Target: Imm8 family immunity protein from Wielerella bovis, MLIPELKKISCLDYDLTEFPPEIRDNFCILLILKIGFAGKTNMDTFNVAVCSPKWLANHLEKPQSGRHMIIMQSFDFPELLILIRRILNHCQAETESLAIQKMTRYFAWELEDTSSLCYPYFYF
Starting binder, a minibinder of 64 residues: MLYEKIKKLLDEKDPRNYYEAARLLREFAEEHGKDSKEFKKLYREFKDLMFGSGFWPIFFRLFR

The predicted pose of the binder on its target:
């Protein structure tokens, strides 16, 4: 069994180790996850949104799918890492391809649906 | 300039412009850096707009 490994986690908005206290319960960030497998240097990029209920209440205009979203009451980096690692453990598989397929249930994979004709009109 | 052009596209709130807005925002990041105050402001505005309009999965793809 191959277990996916979190190699790097970041977001463009903030330093996750020094998250702003004023938005700790009122945020939405997009995580960039670099995920690979033990003994390999190549990695795939995944994204997931992390939102607090207060932020969602203020920004949810229409029904929204919760796919590829983590909801947490307030930002806590250790707790976020615990959840992500638990998800990755559930995504273990006999092949990398199968493990990636499982991960797409939770995280948006960089290579998921790369067709240009589908891409521009996905939600129009 | 580029900031104002991106801001104008976002303010139109027209989904047909999101592809162009993302392309220009990526160009902005290349010119000014992802750590710049101006980039982060536009990025957050675009992120919120994409979420509220239901284009969330597309947003991930535009900023790979």
């Amino acid at each position: 069994m191959l277990i996916p490994e979190l190699k790097k986690i970041s977001c463009l908005d903030y330093d996750l180790t020094e998250f702003p206290p004023e938005i700790r319960d009122n945020f939405c960030i997009l995580l960039i996850l670099k995920i690979g497998f033990a003994g390999k240097t190549n990695m795939d990029t995944f994204n997931v949104a992390v939102c607090s209920p207060k932020w969602l209440a203020n920004h949810l205009e229409k029904p929204q799918s919760g796919r590829h979203m983590i909801i947490m009451q307030s930002f806590d980096f250790p707790e976020l890492l615990i959840l992500i690692r638990r998800i990755l453990n559930h995504c273990q598989a006999e092949t990398e391809s199968l493990a990636i397929q499982k991960m797409t249930r939770y995280f948006a994979w960089e290579l998921e649906d790369t067709s240009s004709l589908c891409y521009p009109y996905f939600y129009f | 300039m580029l900031y104002e052009k991106i801001k104008k596209l976002l303010d139109e709130k027209d989904p047909r412009n999101y592809y162009e807005a993302a392309r220009l925002l990526r160009e902005f990041a290349e010119e000014h850096g992802k750590d710049s105050k101006e980039f982060k402001k536009l990025y957050r505005e675009f992120k919120d707009l994409m979420f509220g309009s239901g284009f969330w999965p597309i947003f991930f793809r535009l900023f790979r």

Every structure and every change in binding described here is computed, not measured.

### Trial 1: R16→Q and F59→Y

The first candidate carries two mutations in the binder: R16→Q on helix 2 and F59→Y on helix 4. The starting design is the incumbent, and the model gives it no pose firm enough to say what either old residue touches.

The modelled interface is essentially unchanged, so neither mutation is carried forward. The new Q16 and Y59 have no trustworthy contacts either. Tyrosine keeps the aromatic ring of phenylalanine and adds a hydroxyl, a modest change, but without a reliable pose the contacts explain nothing here.

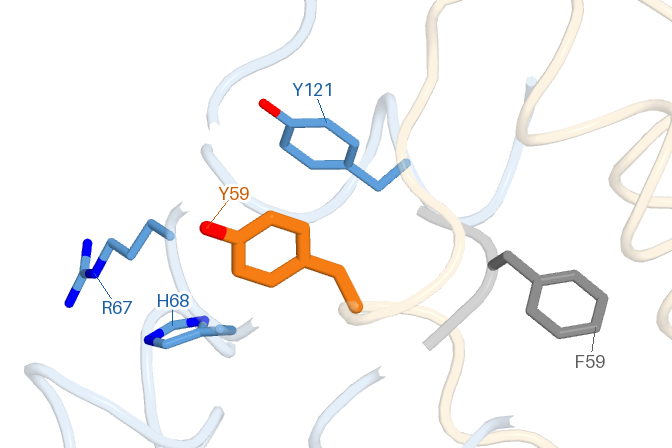
Close-up of F59→Y, with the old side chain in gray, the new one in orange and the target's R67, H68 and Y121 in blue; the old binder is laid onto the new pose. These views use one predicted model apiece and draw its polar contacts as dashes; only those that persist from model to model count as bonds in the text.

### Trial 2: F51→M and F60→I

Both mutations replace a phenylalanine with a nonpolar residue that has no ring: F51→M on helix 3 and F60→I on helix 4. The old contacts are again unreadable.

The modelled interface improves plainly, and this candidate becomes the incumbent with both mutations. A confident pose now appears. M51 lies against the target's C28 and W55, and its backbone hydrogen-bonds to Q64. I60 rests on A108. Methionine is more flexible than phenylalanine, which may help it fit between a strand and a helix of the target, but the two mutations arrive together and the credit can't be divided.

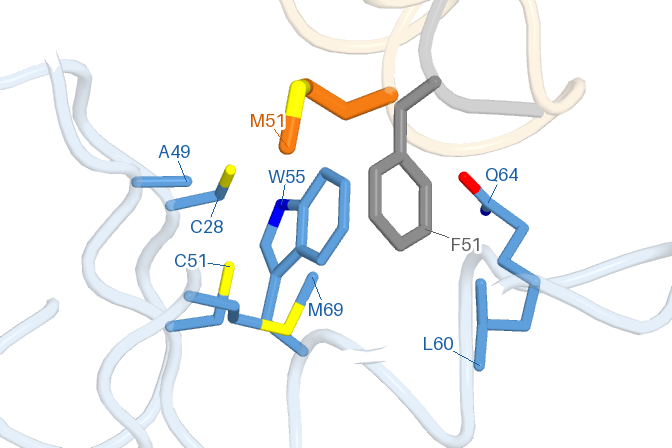
Close-up of F51→M, with the old side chain in gray, the new one in orange and the target's C28, A49, C51, W55, L60, Q64 and M69 in blue.

### Trial 3: Y19→L and R64→E

In the incumbent, Y19 on the binder's helix 2 makes only slight contact with the target's P120 and Y123. R64, in the loop at the binder's C-terminal end, uses its side chain to hydrogen-bond to the backbone of the target's E110. The candidate carries Y19→L and R64→E.

The modelled interface deteriorates, and the incumbent stays. No reliable pose remains, so the new contacts can't be read. One likely contributor is charge: E64 puts a negative side chain near the target's acidic E110, where a positive one had been.

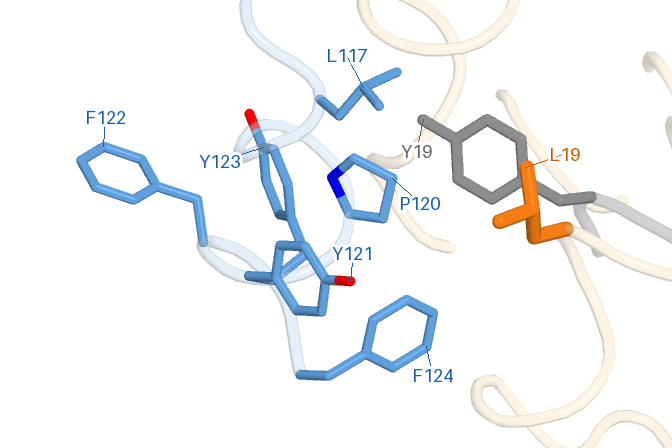
Close-up of Y19→L, with the old side chain in gray, the new one in orange and the target's L117, P120, Y121, F122, Y123 and F124 in blue.

### Trial 4: Y43→T and R61→H

Y43, on the binder's helix 3, lies against L12 and D13 in a target loop. R61, on helix 4, lightly touches the target's E112 and D113. The mutations are Y43→T and R61→H.

This time the modelled interface deteriorates badly; the incumbent is kept. The confident pose disappears, along with any view of what T43 and H61 might touch. Threonine is much smaller than tyrosine and has no ring, so it probably can't cover L12 in the same way. The change at R61 may matter too.

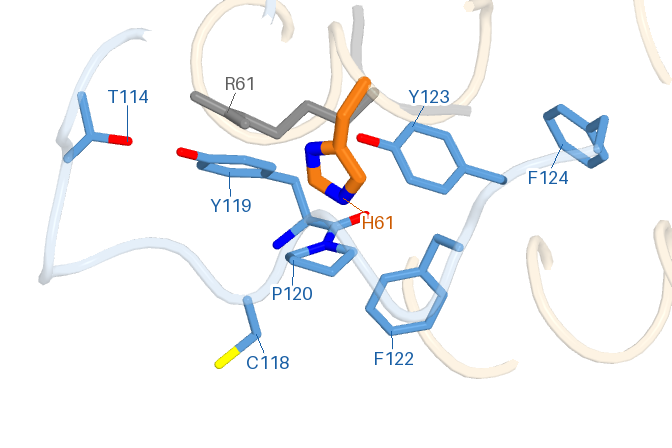
Close-up of R61→H, with the old side chain in gray, the new one in orange and the target's T114, C118, Y119, P120, F122, Y123 and F124 in blue.

### Trial 5: K40→R and R44→Y

Both positions are on the binder's helix 3, facing the same target loop. K40 grazes L12, and R44 grazes D13 and Y14. The candidate carries K40→R and R44→Y.

No real change follows in the modelled interface, and neither mutation is kept. R40's side chain now hydrogen-bonds to the backbone of L12 and D13, while Y44 touches D13 and Y14 as lightly as R44 did. Elsewhere, the binder's Y43 gains a hydrogen bond to D13, and the backbone of F63 gains one to N47. K40→R preserves a positive charge, which may be part of why the change is tolerated.

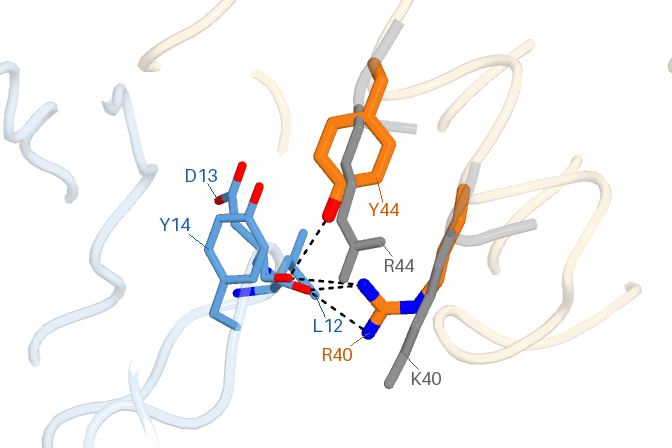
Close-up of K40→R and R44→Y, with the old side chains in gray, the new ones in orange and the target's L12, D13 and Y14 in blue.

### Trial 6: M51→S and G52→L

These neighbours end the binder's helix 3. M51 lies against the target's C28 and W55, with a backbone hydrogen bond to Q64. G52 pairs backbone to backbone with E61 in a target loop. The mutations are M51→S and G52→L.

A large loss results: the modelled interface deteriorates far below the incumbent, which stays in place. No dependable pose survives. Serine is small and polar, so it likely gives up the nonpolar surface that methionine offers C28 and W55. The leucine at 52 could be equally to blame.

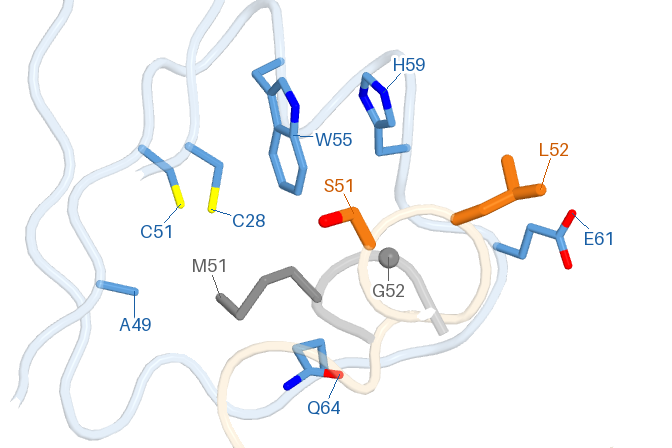
Close-up of M51→S and G52→L, with the old side chains in gray, the new ones in orange and the target's C28, A49, C51, W55, H59, E61 and Q64 in blue.

### Trial 7: I58→G and R61→K

Both mutations are on the binder's helix 4. I58 has no lasting contact with the target, and R61 lightly touches E112 and D113. The candidate carries I58→G and R61→K.

The modelled interface holds level with the incumbent, which remains. The pose shifts: G58 brushes Y121 and K61 settles against E110. The binder's R44 now lies on D13 and its M51 on A49, while K47 leaves C28. Lysine keeps the positive charge of arginine, which probably suits this acidic stretch of the target.

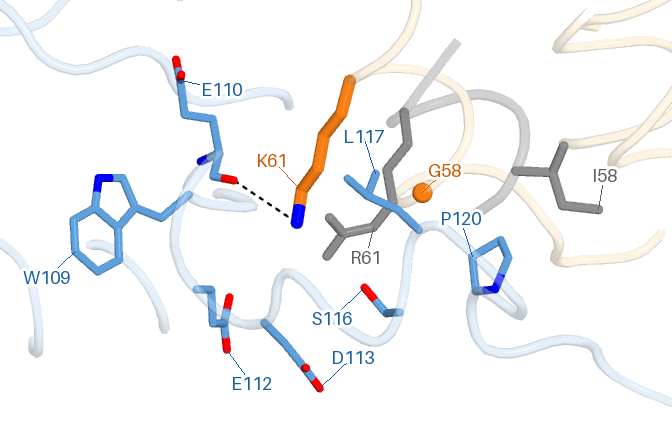
Close-up of I58→G and R61→K, with the old side chains in gray, the new ones in orange and the target's W109, E110, E112, D113, S116, L117 and P120 in blue.

### Trial 8: F59→W and R61→F

F59, on the binder's helix 4, rests on L30 in a target strand. R61 makes its light contact with E112 and D113. The mutations are F59→W and R61→F.

Here the modelled interface deteriorates, and the incumbent stands. The pose is no longer reliable enough to place W59 or F61. Phenylalanine has no charge to offer the acidic E112 and D113, which may explain part of the loss, though the bulkier tryptophan at 59 can't be cleared.

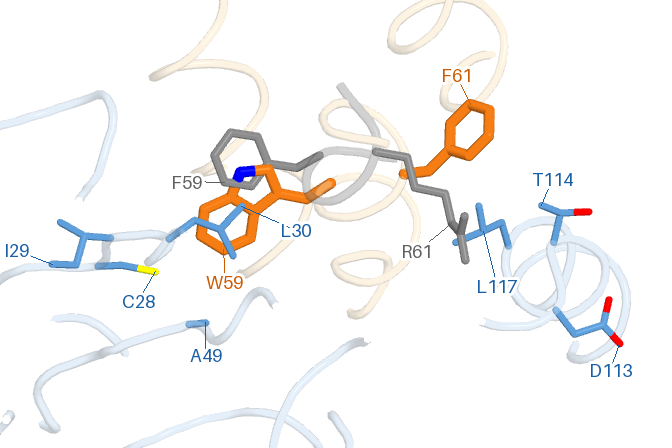
Close-up of F59→W and R61→F, with the old side chains in gray, the new ones in orange and the target's C28, I29, L30, A49, D113, T114 and L117 in blue.

### Trial 9: Y19→E and R44→Y

Y19 makes slight contact with the target's P120 and Y123, and R44 with D13 and Y14. The candidate carries Y19→E and R44→Y.

Neither gain nor loss stands out in the modelled interface, so the incumbent is unchanged. E19 has no lasting contact, and Y44 touches the same two residues as lightly as before. Three unchanged binder residues gain contacts: F39 with L12, M51 with L60, and W56 with W55. These may offset what is lost at position 19.

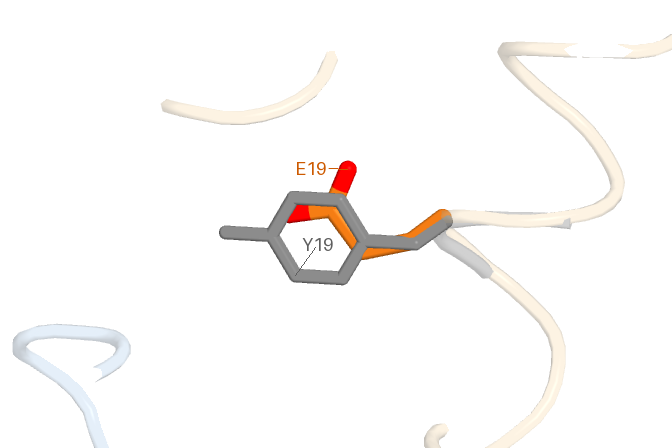
Close-up of Y19→E, with the old side chain in gray and the new one in orange; the old binder is laid onto the new pose, and no target residue is close enough to be drawn.

### Trial 10: R44→V and D48→Y

On the binder's helix 3, R44 grazes D13 and Y14, and D48 grazes W55 and H59 on a target helix. The mutations are R44→V and D48→Y.

The modelled interface stays about where it was, and the incumbent keeps its place. V44 has no lasting contact. Y48 now lies firmly against W55 and H59, a plausible result of setting an aromatic ring beside two others. Elsewhere, Y43 hydrogen-bonds to D13 and R61 rests on A108. The added contacts bring no predicted net gain.

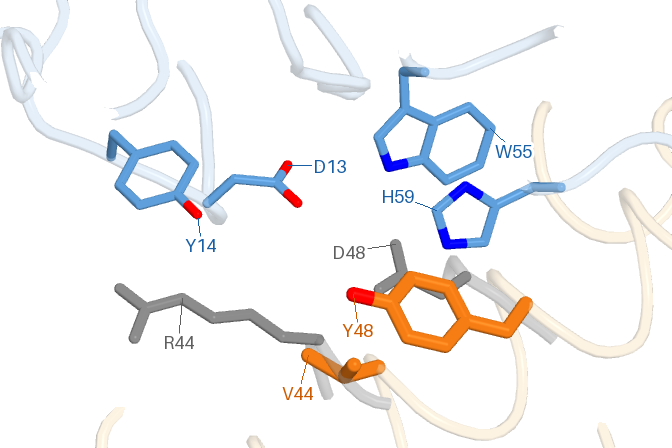
Close-up of R44→V and D48→Y, with the old side chains in gray, the new ones in orange and the target's D13, Y14, W55 and H59 in blue.

### Trial 11: Y19→I and Y43→Q

Two binder tyrosines change: Y19→I and Y43→Q. Y19 has its slight contact with P120 and Y123, while Y43 lies against L12 and D13.

The modelled interface deteriorates severely, and the incumbent remains. With no confident pose, the contacts of I19 and Q43 are unknown. Glutamine is polar and has no ring, so it is probably a poor cover for L12, but the mutation at 19 may contribute.

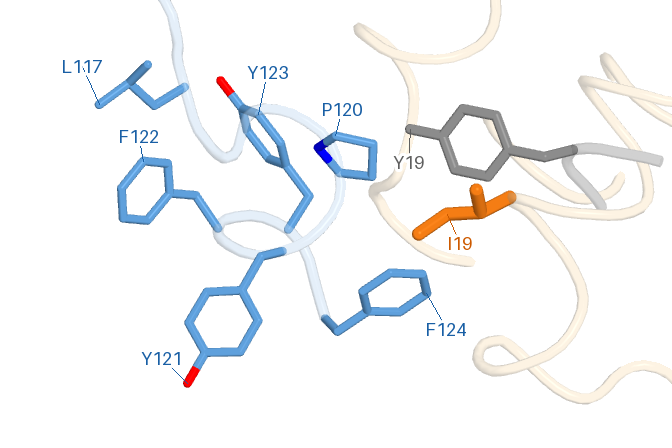
Close-up of Y19→I, with the old side chain in gray, the new one in orange and the target's L117, P120, Y121, F122, Y123 and F124 in blue.

### Trial 12: R44→K and F55→G

R44 lightly touches D13 and Y14. F55, at the start of the binder's helix 4, has no lasting contact with the target. The candidate carries R44→K and F55→G.

As modelled, the interface neither improves nor deteriorates appreciably, and the incumbent stays. K44 and G55 both lack lasting contacts. Y43 gains a hydrogen bond to D13, M51 reaches L60, and W56 reaches C51. Little contact was at stake at either mutated position, which fits the small effect.

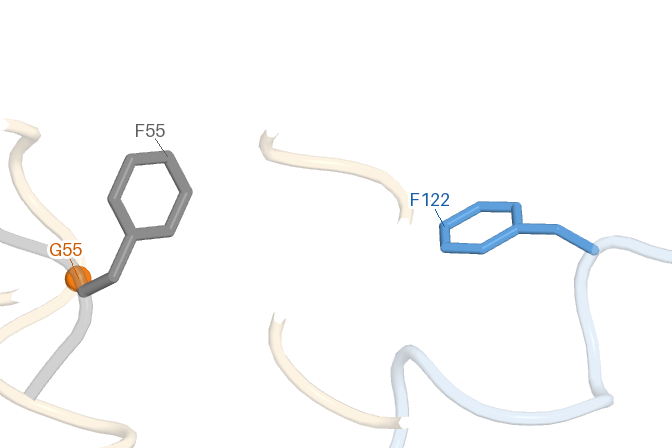
Close-up of F55→G, with the old side chain in gray, the new one in orange and the target's F122 in blue.

### Trial 13: G52→K and R61→H

G52 pairs backbone to backbone with the target's E61, and R61 lightly touches E112 and D113. The mutations are G52→K and R61→H.

A steep drop follows as the modelled interface deteriorates; the incumbent is retained. No trusted pose remains to show K52 or H61. Glycine has no side chain, so a long one at 52 may crowd this close backbone pairing. R61→H is present too, so the cause isn't isolated.

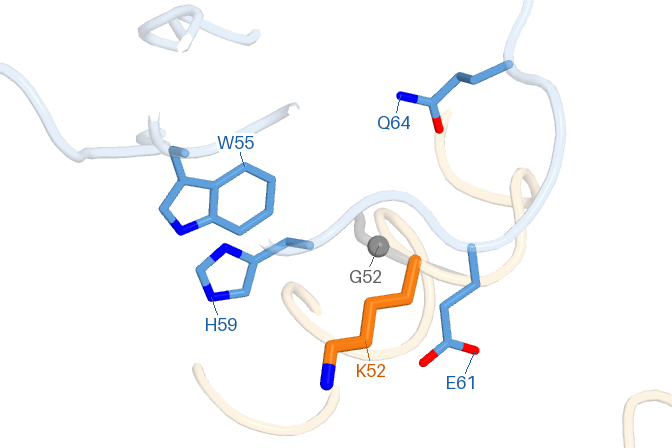
Close-up of G52→K, with the old side chain in gray, the new one in orange and the target's W55, H59, E61 and Q64 in blue.

### Trial 14: F59→Y and L62→K

F59 rests on the target's L30, while L62, in the binder's C-terminal loop, has no lasting contact. The candidate carries F59→Y and L62→K.

The modelled interface is nearly indistinguishable from the incumbent's, and the incumbent stays. Y59 loses its hold on L30, and K62 touches nothing steadily. In compensation, perhaps, F39 gains contact with L12, R44 with D13 and M51 with A49.

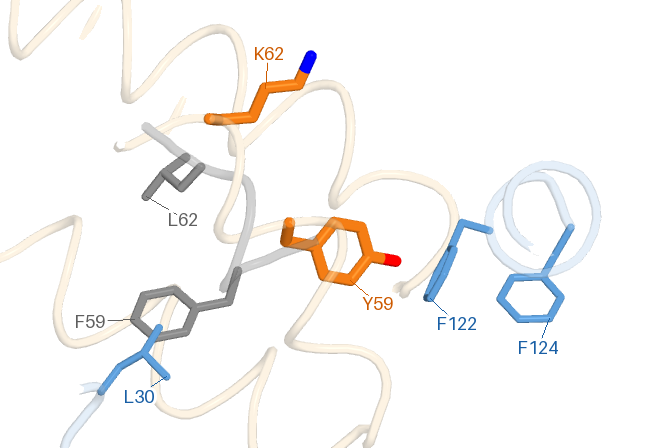
Close-up of F59→Y and L62→K, with the old side chains in gray, the new ones in orange and the target's L30, F122 and F124 in blue.

### Trial 15: K47→R and W56→M

K47, on the binder's helix 3, forms a salt bridge with the target's D13, and its side chain hydrogen-bonds to the backbone of C28 and lies against that residue. W56, on helix 4, rests on A49 and H68. The mutations are K47→R and W56→M.

The modelled interface improves by a large margin, and this candidate becomes the incumbent, now carrying M51, I60, R47 and M56. R47 keeps its hold on C28 and adds W55, but loses the salt bridge. M56 lies on Q64, with a backbone hydrogen bond to it. M50's backbone also bonds to Q64, F39 reaches L12, M51 reaches L60, and Y43 leaves D13. Methionine is smaller and more flexible than tryptophan, which may allow a closer fit, but the two mutations aren't separated.

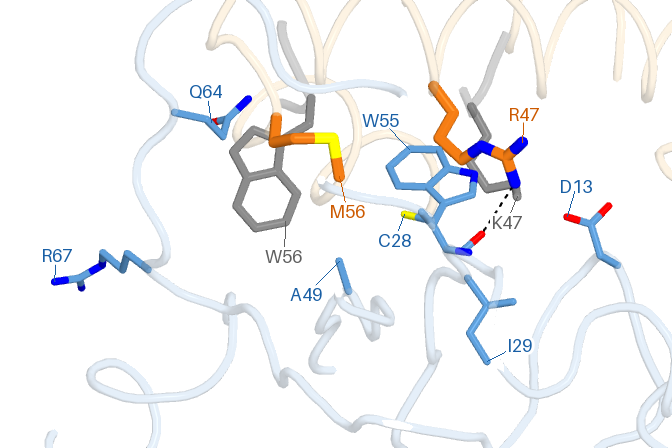
Close-up of K47→R and W56→M, with the old side chains in gray, the new ones in orange and the target's D13, C28, I29, A49, W55, Q64 and R67 in blue.

### Trial 16: D48→S and M50→W

In the new incumbent, D48 lies against the target's H59, and M50 hydrogen-bonds to Q64 through its backbone. The candidate carries D48→S and M50→W.

The modelled interface deteriorates heavily, and the incumbent stays. The confident pose is gone. Tryptophan is far bulkier than methionine and may not fit at position 50, though losing the aspartate could also matter.

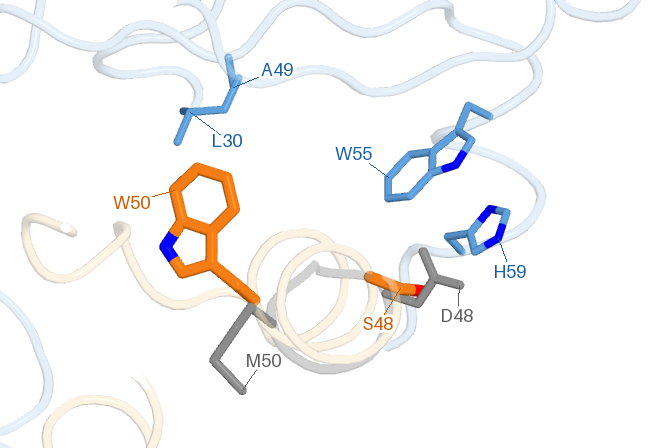
Close-up of D48→S and M50→W, with the old side chains in gray, the new ones in orange and the target's L30, A49, W55 and H59 in blue.

### Trial 17: Y19→F and D48→E

Y19 now lies against F122 on a target helix, and D48 against H59. The mutations are Y19→F and D48→E.

Despite two conservative changes, the modelled interface deteriorates by a wide margin; the incumbent holds. Phenylalanine only lacks tyrosine's hydroxyl, and glutamate keeps aspartate's charge on a longer side chain. With no dependable pose to inspect, the contacts don't explain so large a loss.

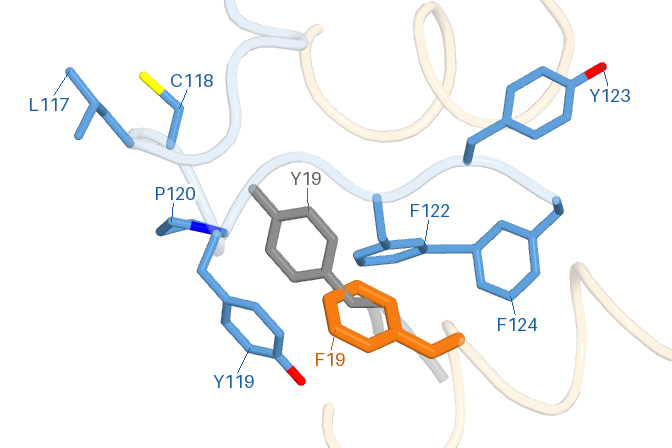
Close-up of Y19→F, with the old side chain in gray, the new one in orange and the target's L117, C118, Y119, P120, F122, Y123 and F124 in blue.

### Trial 18: R16→F and M51→T

R16, on the binder's helix 2, lies against the target's F124. M51 touches W55, L56, H59, L60, Q64 and M69, with a backbone hydrogen bond to Q64. The candidate carries R16→F and M51→T.

The modelled interface deteriorates, and the incumbent is kept. F16 still rests on F124, although the neighbouring P15 loses its contact there. T51 keeps the backbone bond but, of the six residues, lies only against W55. M56 picks up M69. Threonine's shorter side chain likely accounts for the lost reach at 51.

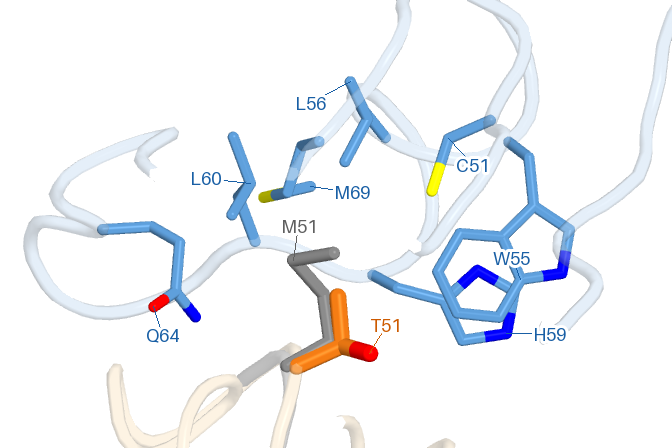
Close-up of M51→T, with the old side chain in gray, the new one in orange and the target's C51, W55, L56, H59, L60, Q64 and M69 in blue.

### The best design

The overall best is the candidate from trial 15, which differs from the start by K47→R, F51→M, W56→M and F60→I. Its interface is predicted with confidence and modelled as far better than the starting design's.

Final binder: MLYEKIKKLLDEKDPRNYYEAARLLREFAEEHGKDSKEFKKLYREFRDLMMGSGFMPIFIRLFR

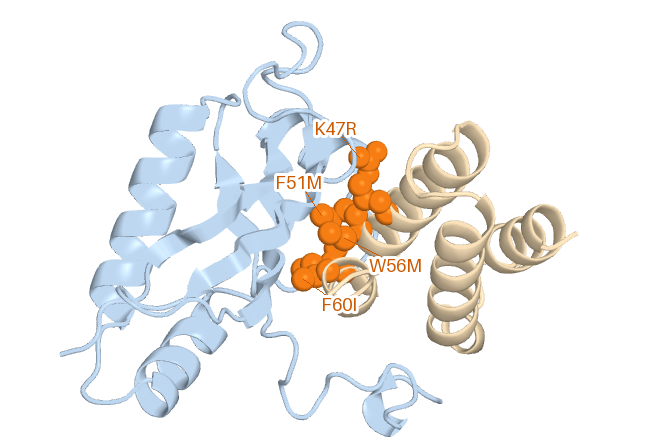
The whole final complex, with the target in pale blue, the binder in pale orange and the side chains that differ from the start as orange spheres.

### What this target wants from a binder

The predictions favor a flexible, nonpolar side chain at the centre. M51 reaches the target's W55, L56, H59, L60, Q64 and M69, and both smaller, more polar replacements, serine and threonine, appear in losing candidates. Nearby, I60 covers L30, N47, A49 and H68, R47 holds C28 and W55, and M56 meets Q64. These favorable mutations came in pairs, so their separate value is unknown.

Position 52 seems to want glycine, since leucine and lysine both accompany large losses. Position 43 seems to want an aromatic ring against L12, since threonine and glutamine do too. In every one of these cases a second mutation shares the blame.

Near the target's acidic E110 and E112, positive charge looks useful. At 61, lysine is tolerated, while histidine and phenylalanine occur only in losing candidates. At 64, the one trial of glutamate also loses. At 59, tyrosine is tolerated in place of phenylalanine, and tryptophan appears only in a loss.

Some positions resist a simple rule. At 19, glutamate is tolerated, yet leucine, isoleucine and phenylalanine all sit in losing pairs. At 48, tyrosine is tolerated, while serine and glutamate sit in losing pairs. Position 44 accepted tyrosine, valine and lysine, but only before the final pose, in which R44 forms a salt bridge with D13.

What to avoid, then, is shrinking or adding polarity at 51, adding a side chain at 52, losing the ring at 43, and removing positive charge at 61 or 64. A large tryptophan at 50 is also a risk, on the evidence of one paired trial.